Researcher: The target is the MSP domain of human motile sperm domain-containing protein 2: LLHISPAEELYFGSTESGEKKTLIVLTNVTKNIVAFKVRTTAPEKYRVKPSNSSCDPGASVDIVVSPHGGLTVSAQDRFLIMAAEMEQSSGTGPAELTQFWKEVPRNKVMEHRLRCHTV

The starting binder is a nanobody: QWQLVESGGGLVQAGGSLRLSCTASGFTDGRPRTGWYRQTAGNEREWVALIVTTGFALYADSVKGRFTISRDNAKNTVYLQMNSLKPEDTAVYYCTADMFDPEYPKPSRYWGQGTPVTVSS

Here is the predicted structure of the unmutated complex.
Amino acid sequence: LLHISPAEELYFGSTESGEKKTLIVLTNVTKNIVAFKVRTTAPEKYRVKPSNSSCDPGASVDIVVSPHGGLTVSAQDRFLIMAAEMEQSSGTGPAELTQFWKEVPRNKVMEHRLRCHTV
Amino acid sequence: QWQLVESGGGLVQAGGSLRLSCTASGFTDGRPRTGWYRQTAGNEREWVALIVTTGFALYADSVKGRFTISRDNAKNTVYLQMNSLKPEDTAVYYCTADMFDPEYPKPSRYWGQGTPVTVSS
């Protein structure tokens, strides 16, 4: 459905400007638009951008995850990526994605979990 | 089958510079994250840097400001420029890539053979 990089662990590092972040890359290997959303065990700690969106067929999306200033990454923090194909697409705006998630059968939702690596 | 080939390691004096290269060859280019790890004897591999195809790069705190990762997509090659080297940078440096198999939902992580870097004081 989606290829997800990294496969198991997120390593948080610094950009050249010193911002602490990690990156998740999703690649849609299907012929349909794939809706995805990202959940975490610590939603108040992390900014996830984007956290609820879609990926066009054959495209990739970069998800940037950063802790809010002053907060520390914990090895106990978890991220969940949920994804499902939108086999009939009438649009991917916020309202359409919300309705899609209400209607999608659970057995058509892919779930992928990522751990956080700490030094 | 994909292969990663590192080059550019060697012996250098503290304060010096080295440039490591990692060339991917094989069936598919993919658009994975690519990066560098390093390992000293008796320790777990330590992440150093990563880069994605769009040029976004991240660095471990221990190398920020001294190391720069870059890529040449036309050559399918990733570089690690290491400046202001310190004896604690001595390690075997491994190139990695997450590669996608069309028949497998999780990417496989591939590792190079490693290129030793020794920084003398």
């Amino acid at each position: 459905l989606l290829h997800i990089s990294p496969a198991e662990e997120l390593y948080f590092g610094s950009t050249e400007s010193g911002e602490k972040k990690t990156l998740i890359v999703l690649t849609n290997v299907t012929k349909n638009i794939v809706a995805f959303k990202v959940r975490t065990t610590a939603p108040e700690k992390y900014r996830v951008k984007p956290s609820n969106s879609s990926c066009d067929p054959g495209a990739s999306v970069d998800i940037v995850v950063s802790p809010h200033g002053g907060l520390t990454v914990s090895a106990q923090d978890r991220f969940l990526i949920m994804a499902a194909e939108m086999e009939q697409s009438s649009g991917t705006g916020p309202a359409e994605l919300t309705q899609f998630w209400k209607e999608v059968p659970r057995n058509k939702v892919m779930e992928h979990r990522l751990r956080c690596h700490t030094v | 089958q994909w292969q990663l080939v590192e080059s550019g390691g060697g012996l250098v004096q503290a304060g010096g510079s080295l440039r490591l290269s990692c060339t991917a060859s094989g069936f598919t280019d993919g658009r994975p994250r690519t990066g560098w790890y390093r390992q000293t004897a008796g320790n777990e591999r330590e992440w150093v840097a990563l880069i994605v195809t769009t040029g976004f790069a991240l660095y471990a705190d221990s190398v920020k400001g001294r190391f720069t990762i870059s890529r040449d997509n036309a050559k399918n090659t990733v570089y690690l420029q290491m400046n202001s080297l310190k004896p604690e940078d001595t390690a075997v440096y491994y190139c990695t890539a997450d590669m996608f198999d069309p028949e497998y939902p999780k990417p496989s992580r591939y590792w190079g053979q490693g290129t030793p870097v020794t920084v003398s004081s």

Where is the site?

Modeller: Mainly along target strand residues H3–S5, G13–T15 and K20–V25, with loop residues such as P6, A7 and Y11. Numbering is sequential along each chain, not an antibody scheme. All structures and outcomes here are computed, with nothing measured in a lab.

Researcher: What does V52→A/P107→Y, in CDR2 and CDR3, do?

Modeller: The starting nanobody has no reliable pose, so its contacts are unknown. The predicted gain is large, and this mutant becomes the incumbent, the design to build on. A52 only grazes target L23 and D62, and Y107 makes no consistent contact, so these contacts don't explain the gain.

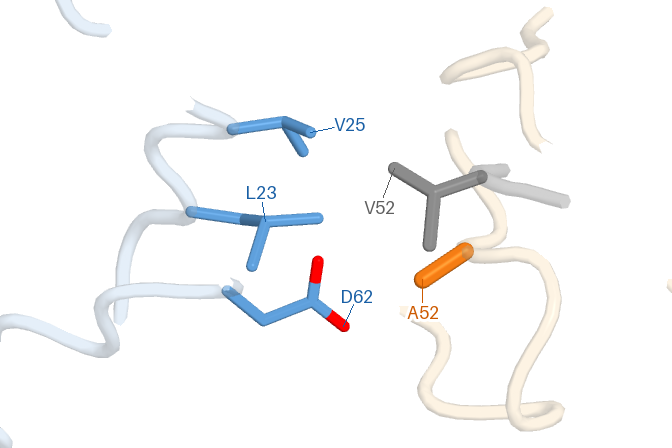
V52→A near target L23, V25 and D62, with the old side chain gray, the new one orange and target residues blue. Throughout, dashed lines are the polar contacts of just the one model drawn; the text counts only contacts that most of the models share.

Researcher: And P32→Q/D98→E?

Modeller: P32 in CDR1 has no stable contact, while D98 in CDR3 touches and hydrogen-bonds to target S5. Predicted affinity decreases, so the incumbent stays. Q32 meets target V25 and bonds to T27; E98 keeps the S5 bond and touches target P6. Added contacts evidently don't guarantee improvement.

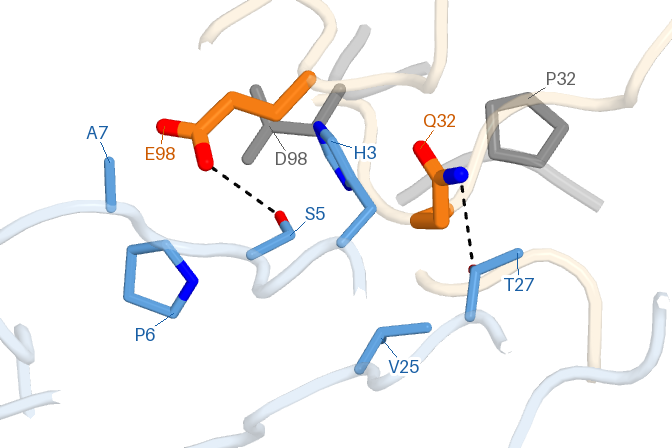
P32→Q/D98→E beside target S5, P6, V25 and T27.

Researcher: What about T54→S/L58→I/K106→R?

Modeller: In CDR2, T54 brushes target D62 and L58 rests on target T15, K21 and T22; K106 in CDR3 has no regular partner. This is a predicted loss, and is dropped. I58 adds target G13 and S14, and R106 hydrogen-bonds to target H112 and the A7 backbone, leaving the loss unexplained.

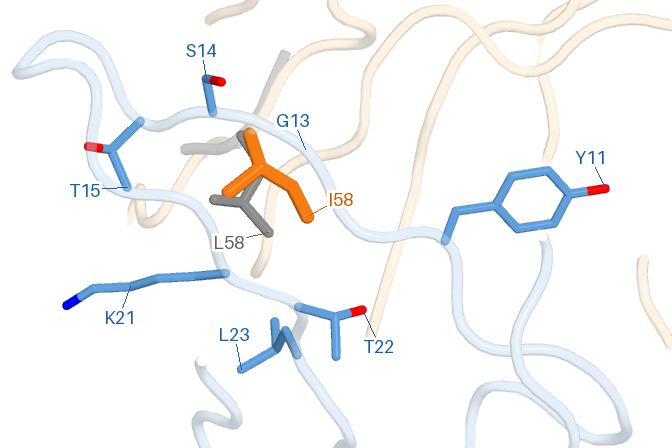
L58→I with target G13–T15, K21 and T22.

Researcher: How does D98→E/E103→S fare?

Modeller: D98 bonds to target S5, while E103, also in CDR3, lacks a lasting contact. Predicted affinity falls, and neither is kept. E98 retains the bond. Binder R33 gains hydrogen bonds to target S5 but stops packing against S5, P6 and V25, possibly a poor trade.

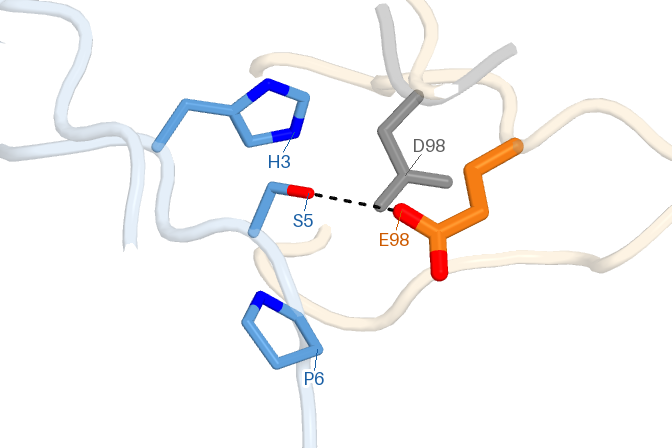
D98→E near target H3, S5 and P6.

Researcher: And L58→I/D98→E/S108→V?

Modeller: L58 lies against target T15, K21 and T22, D98 against S5, and CDR3's S108 against target H3. A predicted gain makes this the incumbent. I58 exchanges target T22 for G13 and S14, E98 keeps its bond, and V108 has no steady partner. The first two substitutions each appeared in losing mutants, so either V108 or the combination may be responsible.

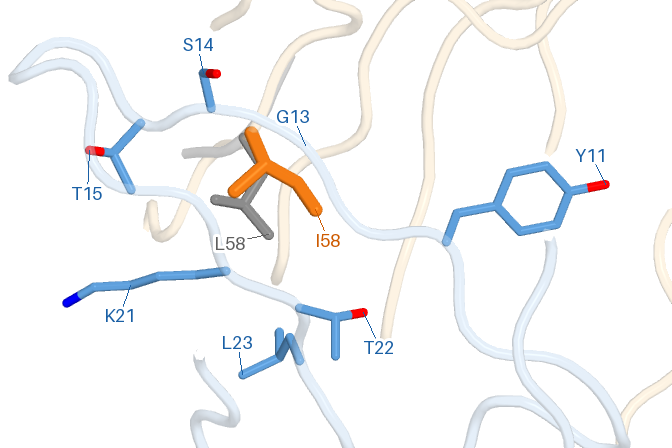
L58→I among target G13–T15 and K21–L23.

Researcher: What happens with P32→Q/M99→V/K106→R?

Modeller: P32 now touches target S5 and V25. M99 in CDR3 has no stable contact, and K106 meets target A7 and forms a salt bridge with E8. The predicted loss is large, with no dependable pose, so the incumbent stands. Perhaps M99 supports the loop's shape, but it isn't changed alone.

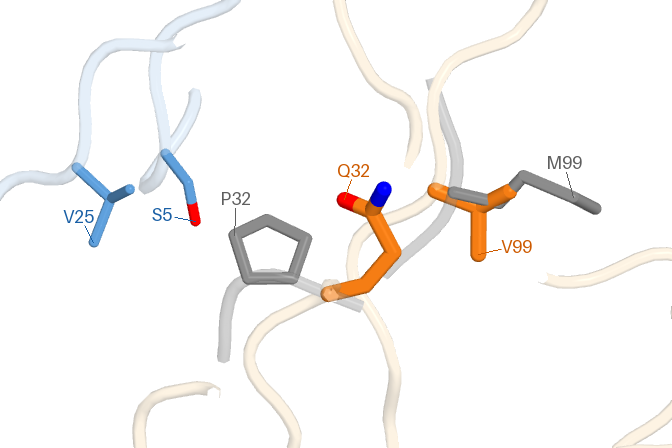
P32→Q/M99→V with target S5 and V25.

Researcher: What of R33→W/K106→R/Y107→F?

Modeller: R33 in CDR1 hydrogen-bonds to target S5 and the L23 backbone, and touches P6. K106 engages target A7 and E8, and Y107 covers target H3–S5. Predicted affinity decreases sharply, and the mutant is discarded. F107 keeps the same contacts, but W33 loses the S5 bond, and R106 bonds to the A7 backbone without the salt bridge. Those lost polar links may contribute.

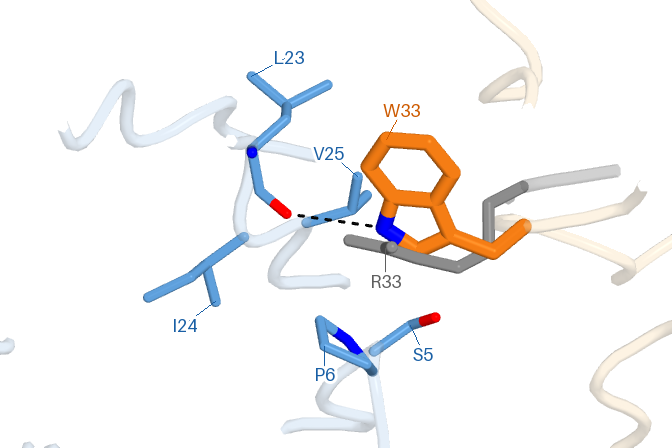
R33→W beside target S5, P6 and L23.

Researcher: And I58→L/M99→V/Y104→L?

Modeller: I58 sits on target G13–T15 and K21, M99 has no regular partner, and CDR3's Y104 skims target E8. A large predicted loss leaves the incumbent in place. No reliable pose emerges for either mutant containing V99, which casts suspicion on that β-branched residue without isolating it.

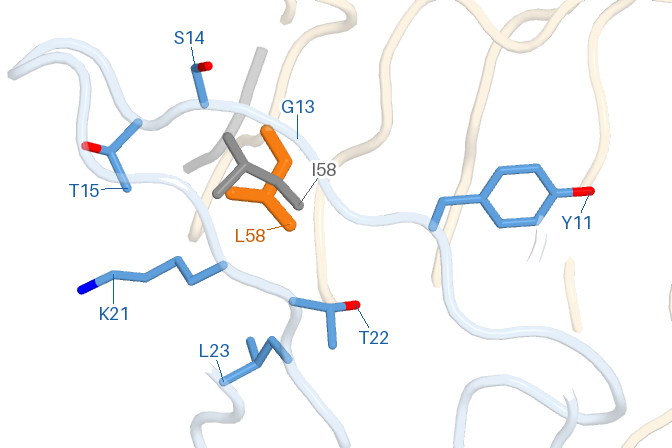
I58→L near target G13–T15 and K21.

Researcher: What does A57→T/I58→N give?

Modeller: These CDR2 neighbours share a patch: A57 grazes target S14 and T15, where I58 also packs. Predicted affinity drops steeply, and neither is retained. The pose is uncertain, but polar asparagine may be a poor replacement for isoleucine's nonpolar surface.

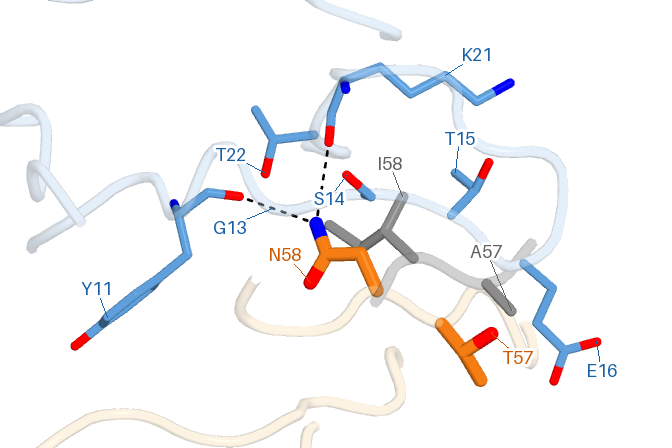
A57→T/I58→N with target G13–E16 and K21.

Researcher: And A57→Q/I58→H/F100→N?

Modeller: That alters the same pair, plus F100 in CDR3, which leans on target H3. The result is a large predicted loss, so the incumbent holds. There is no trustworthy pose to read, though making three nonpolar side chains more polar plausibly costs packing.

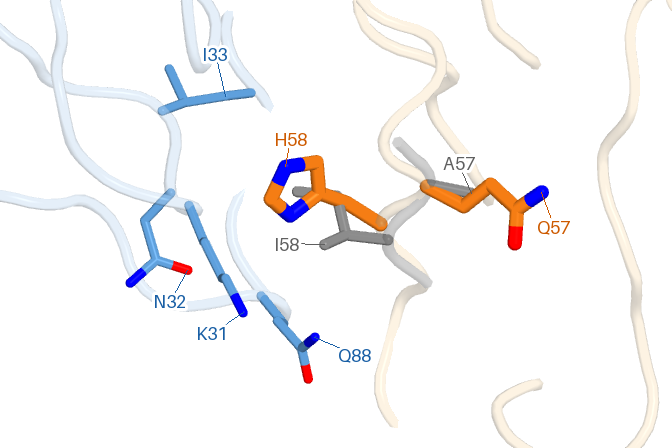
A57→Q/I58→H, with the old binder laid onto the new pose, near target K31, N32, I33 and Q88.

Researcher: How about R31→P/T34→M/R109→L?

Modeller: R31 and T34 in CDR1 and R109 in CDR3 all lack consistent target contacts. Predicted affinity increases, giving a new incumbent. The replacements lack them too, although binder F56 gains packing on target T22. The effect may be indirect, perhaps through proline restricting CDR1's shape.

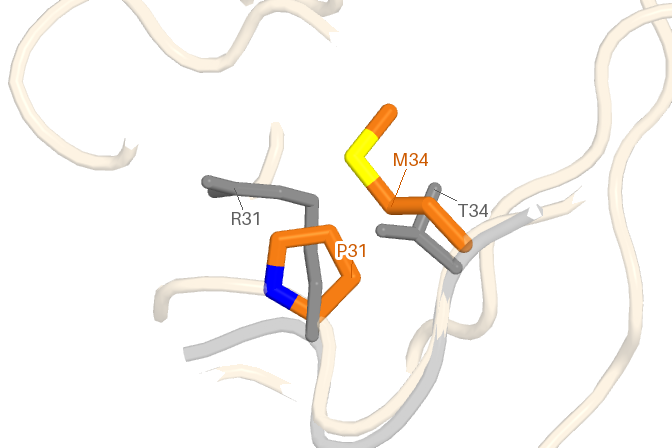
R31→P/T34→M, with no target residue near enough to draw.

Researcher: What about A57→T/I58→N/F100→T?

Modeller: A57 brushes target S14 and T15, I58 covers target G13–T15 and K21, and F100 meets target H3. The mutant is set aside with a large predicted loss. T57 and T100 keep their partners. N58 hydrogen-bonds to the target backbone at Y11 and K21 but packs only against G13, suggesting that these bonds don't repay the lost packing.

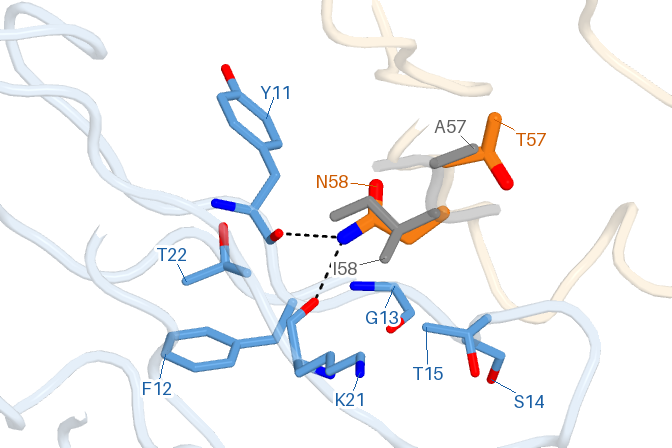
A57→T/I58→N beside target Y11, G13–T15 and K21.

Researcher: And R33→L/F56→V/Y59→Q?

Modeller: R33 bonds to target S5 and L23. In CDR2, F56 lies across target K21–L23 and V64, while Y59 bonds to target E16 and, backbone to backbone, S14. Predicted affinity falls far below the incumbent's, and no pose is credible. Removing arginine's hydrogen-bond donors and two aromatic rings probably strips away too much.

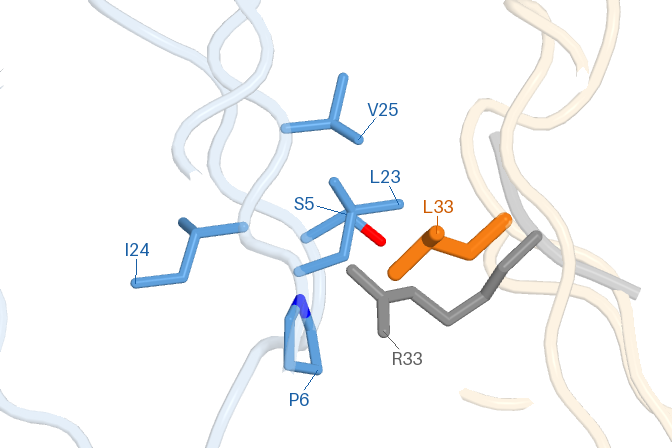
R33→L near target S5, P6 and L23.

Researcher: What comes of R33→I/T53→R/E98→P?

Modeller: R33 bridges target S5 and L23, CDR2's T53 has no stable contact, and E98 bonds to target S5. With a large predicted loss, nothing carries forward. I33 touches target S5 and V25, R53 grazes target S60, and P98 meets target P6 and bonds to S5 through its backbone. Isoleucine cannot reproduce arginine's side-chain bonds, a likely contributor.

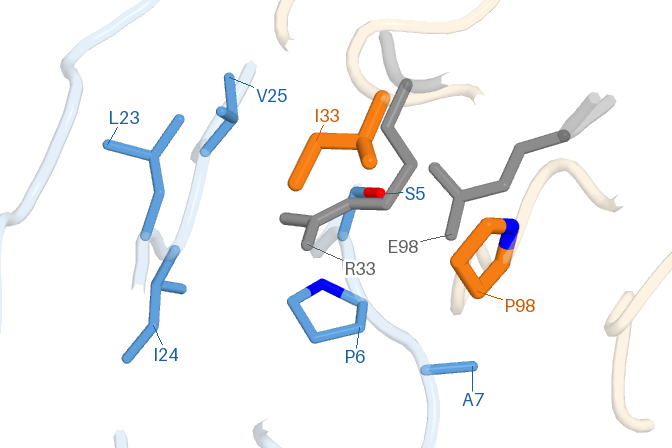
R33→I/E98→P with target S5, P6, L23 and V25.

Researcher: And P32→Q/T54→S/K106→R?

Modeller: P32 rests on target S5, T54 skims target D62, and K106 touches target A7. A slight predicted gain makes this the incumbent. Q32 packs against target V25, S54 brushes target L23 and D62, and R106 bonds to the A7 backbone. Each appeared in a losing mutant, so their value seems to depend on the surrounding sequence.

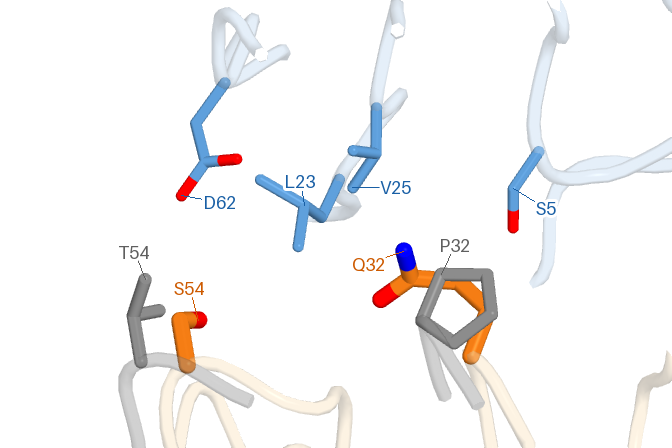
P32→Q/T54→S near target S5, L23, V25 and D62.

Researcher: Which design is best overall?

Modeller: That incumbent, with a confidently modelled interface and a large predicted gain over the start: QWQLVESGGGLVQAGGSLRLSCTASGFTDGPQRMGWYRQTAGNEREWVALIATSGFAIYADSVKGRFTISRDNAKNTVYLQMNSLKPEDTAVYYCTAEMFDPEYPRYVLYWGQGTPVTVSS

It carries R31→P/P32→Q/T34→M/V52→A/T54→S/L58→I/D98→E/K106→R/P107→Y/S108→V/R109→L.

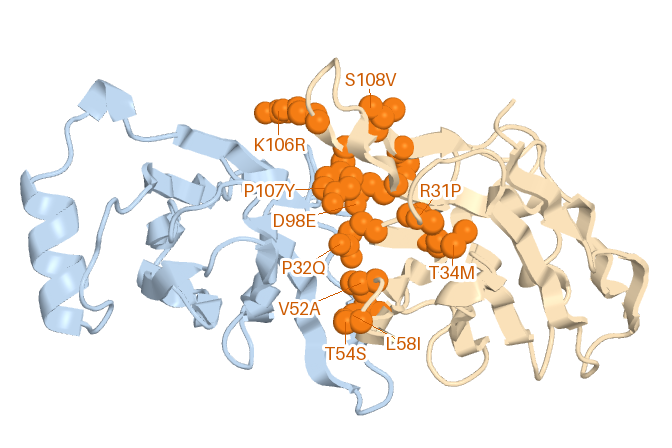
The final complex, with the target pale blue, the binder pale orange and side chains that differ from the start as orange spheres.

Researcher: What does this target want from a binder?

Modeller: The predictions favor hydrogen bonding around target S5, flanked by nonpolar packing. Binder R33 bonds to target S5 and the L23 backbone, E98 to S5, and R106 to the target A7 backbone. Aromatic F100 and Y107 cover target H3–S5, F56 covers target K21–L23, and aliphatic I58 fits target G13–T15, beside Y59's bonds to S14 and E16. The framework contributes too: Y37 and W47 meet target Y11, and acidic D61 pairs with target K20.

The predictions disfavor replacing binder R33 with a hydrophobic residue, putting polar residues at 57, 58 and 100, or placing valine at 99. Every substitution comes in a group, so these preferences remain inferences.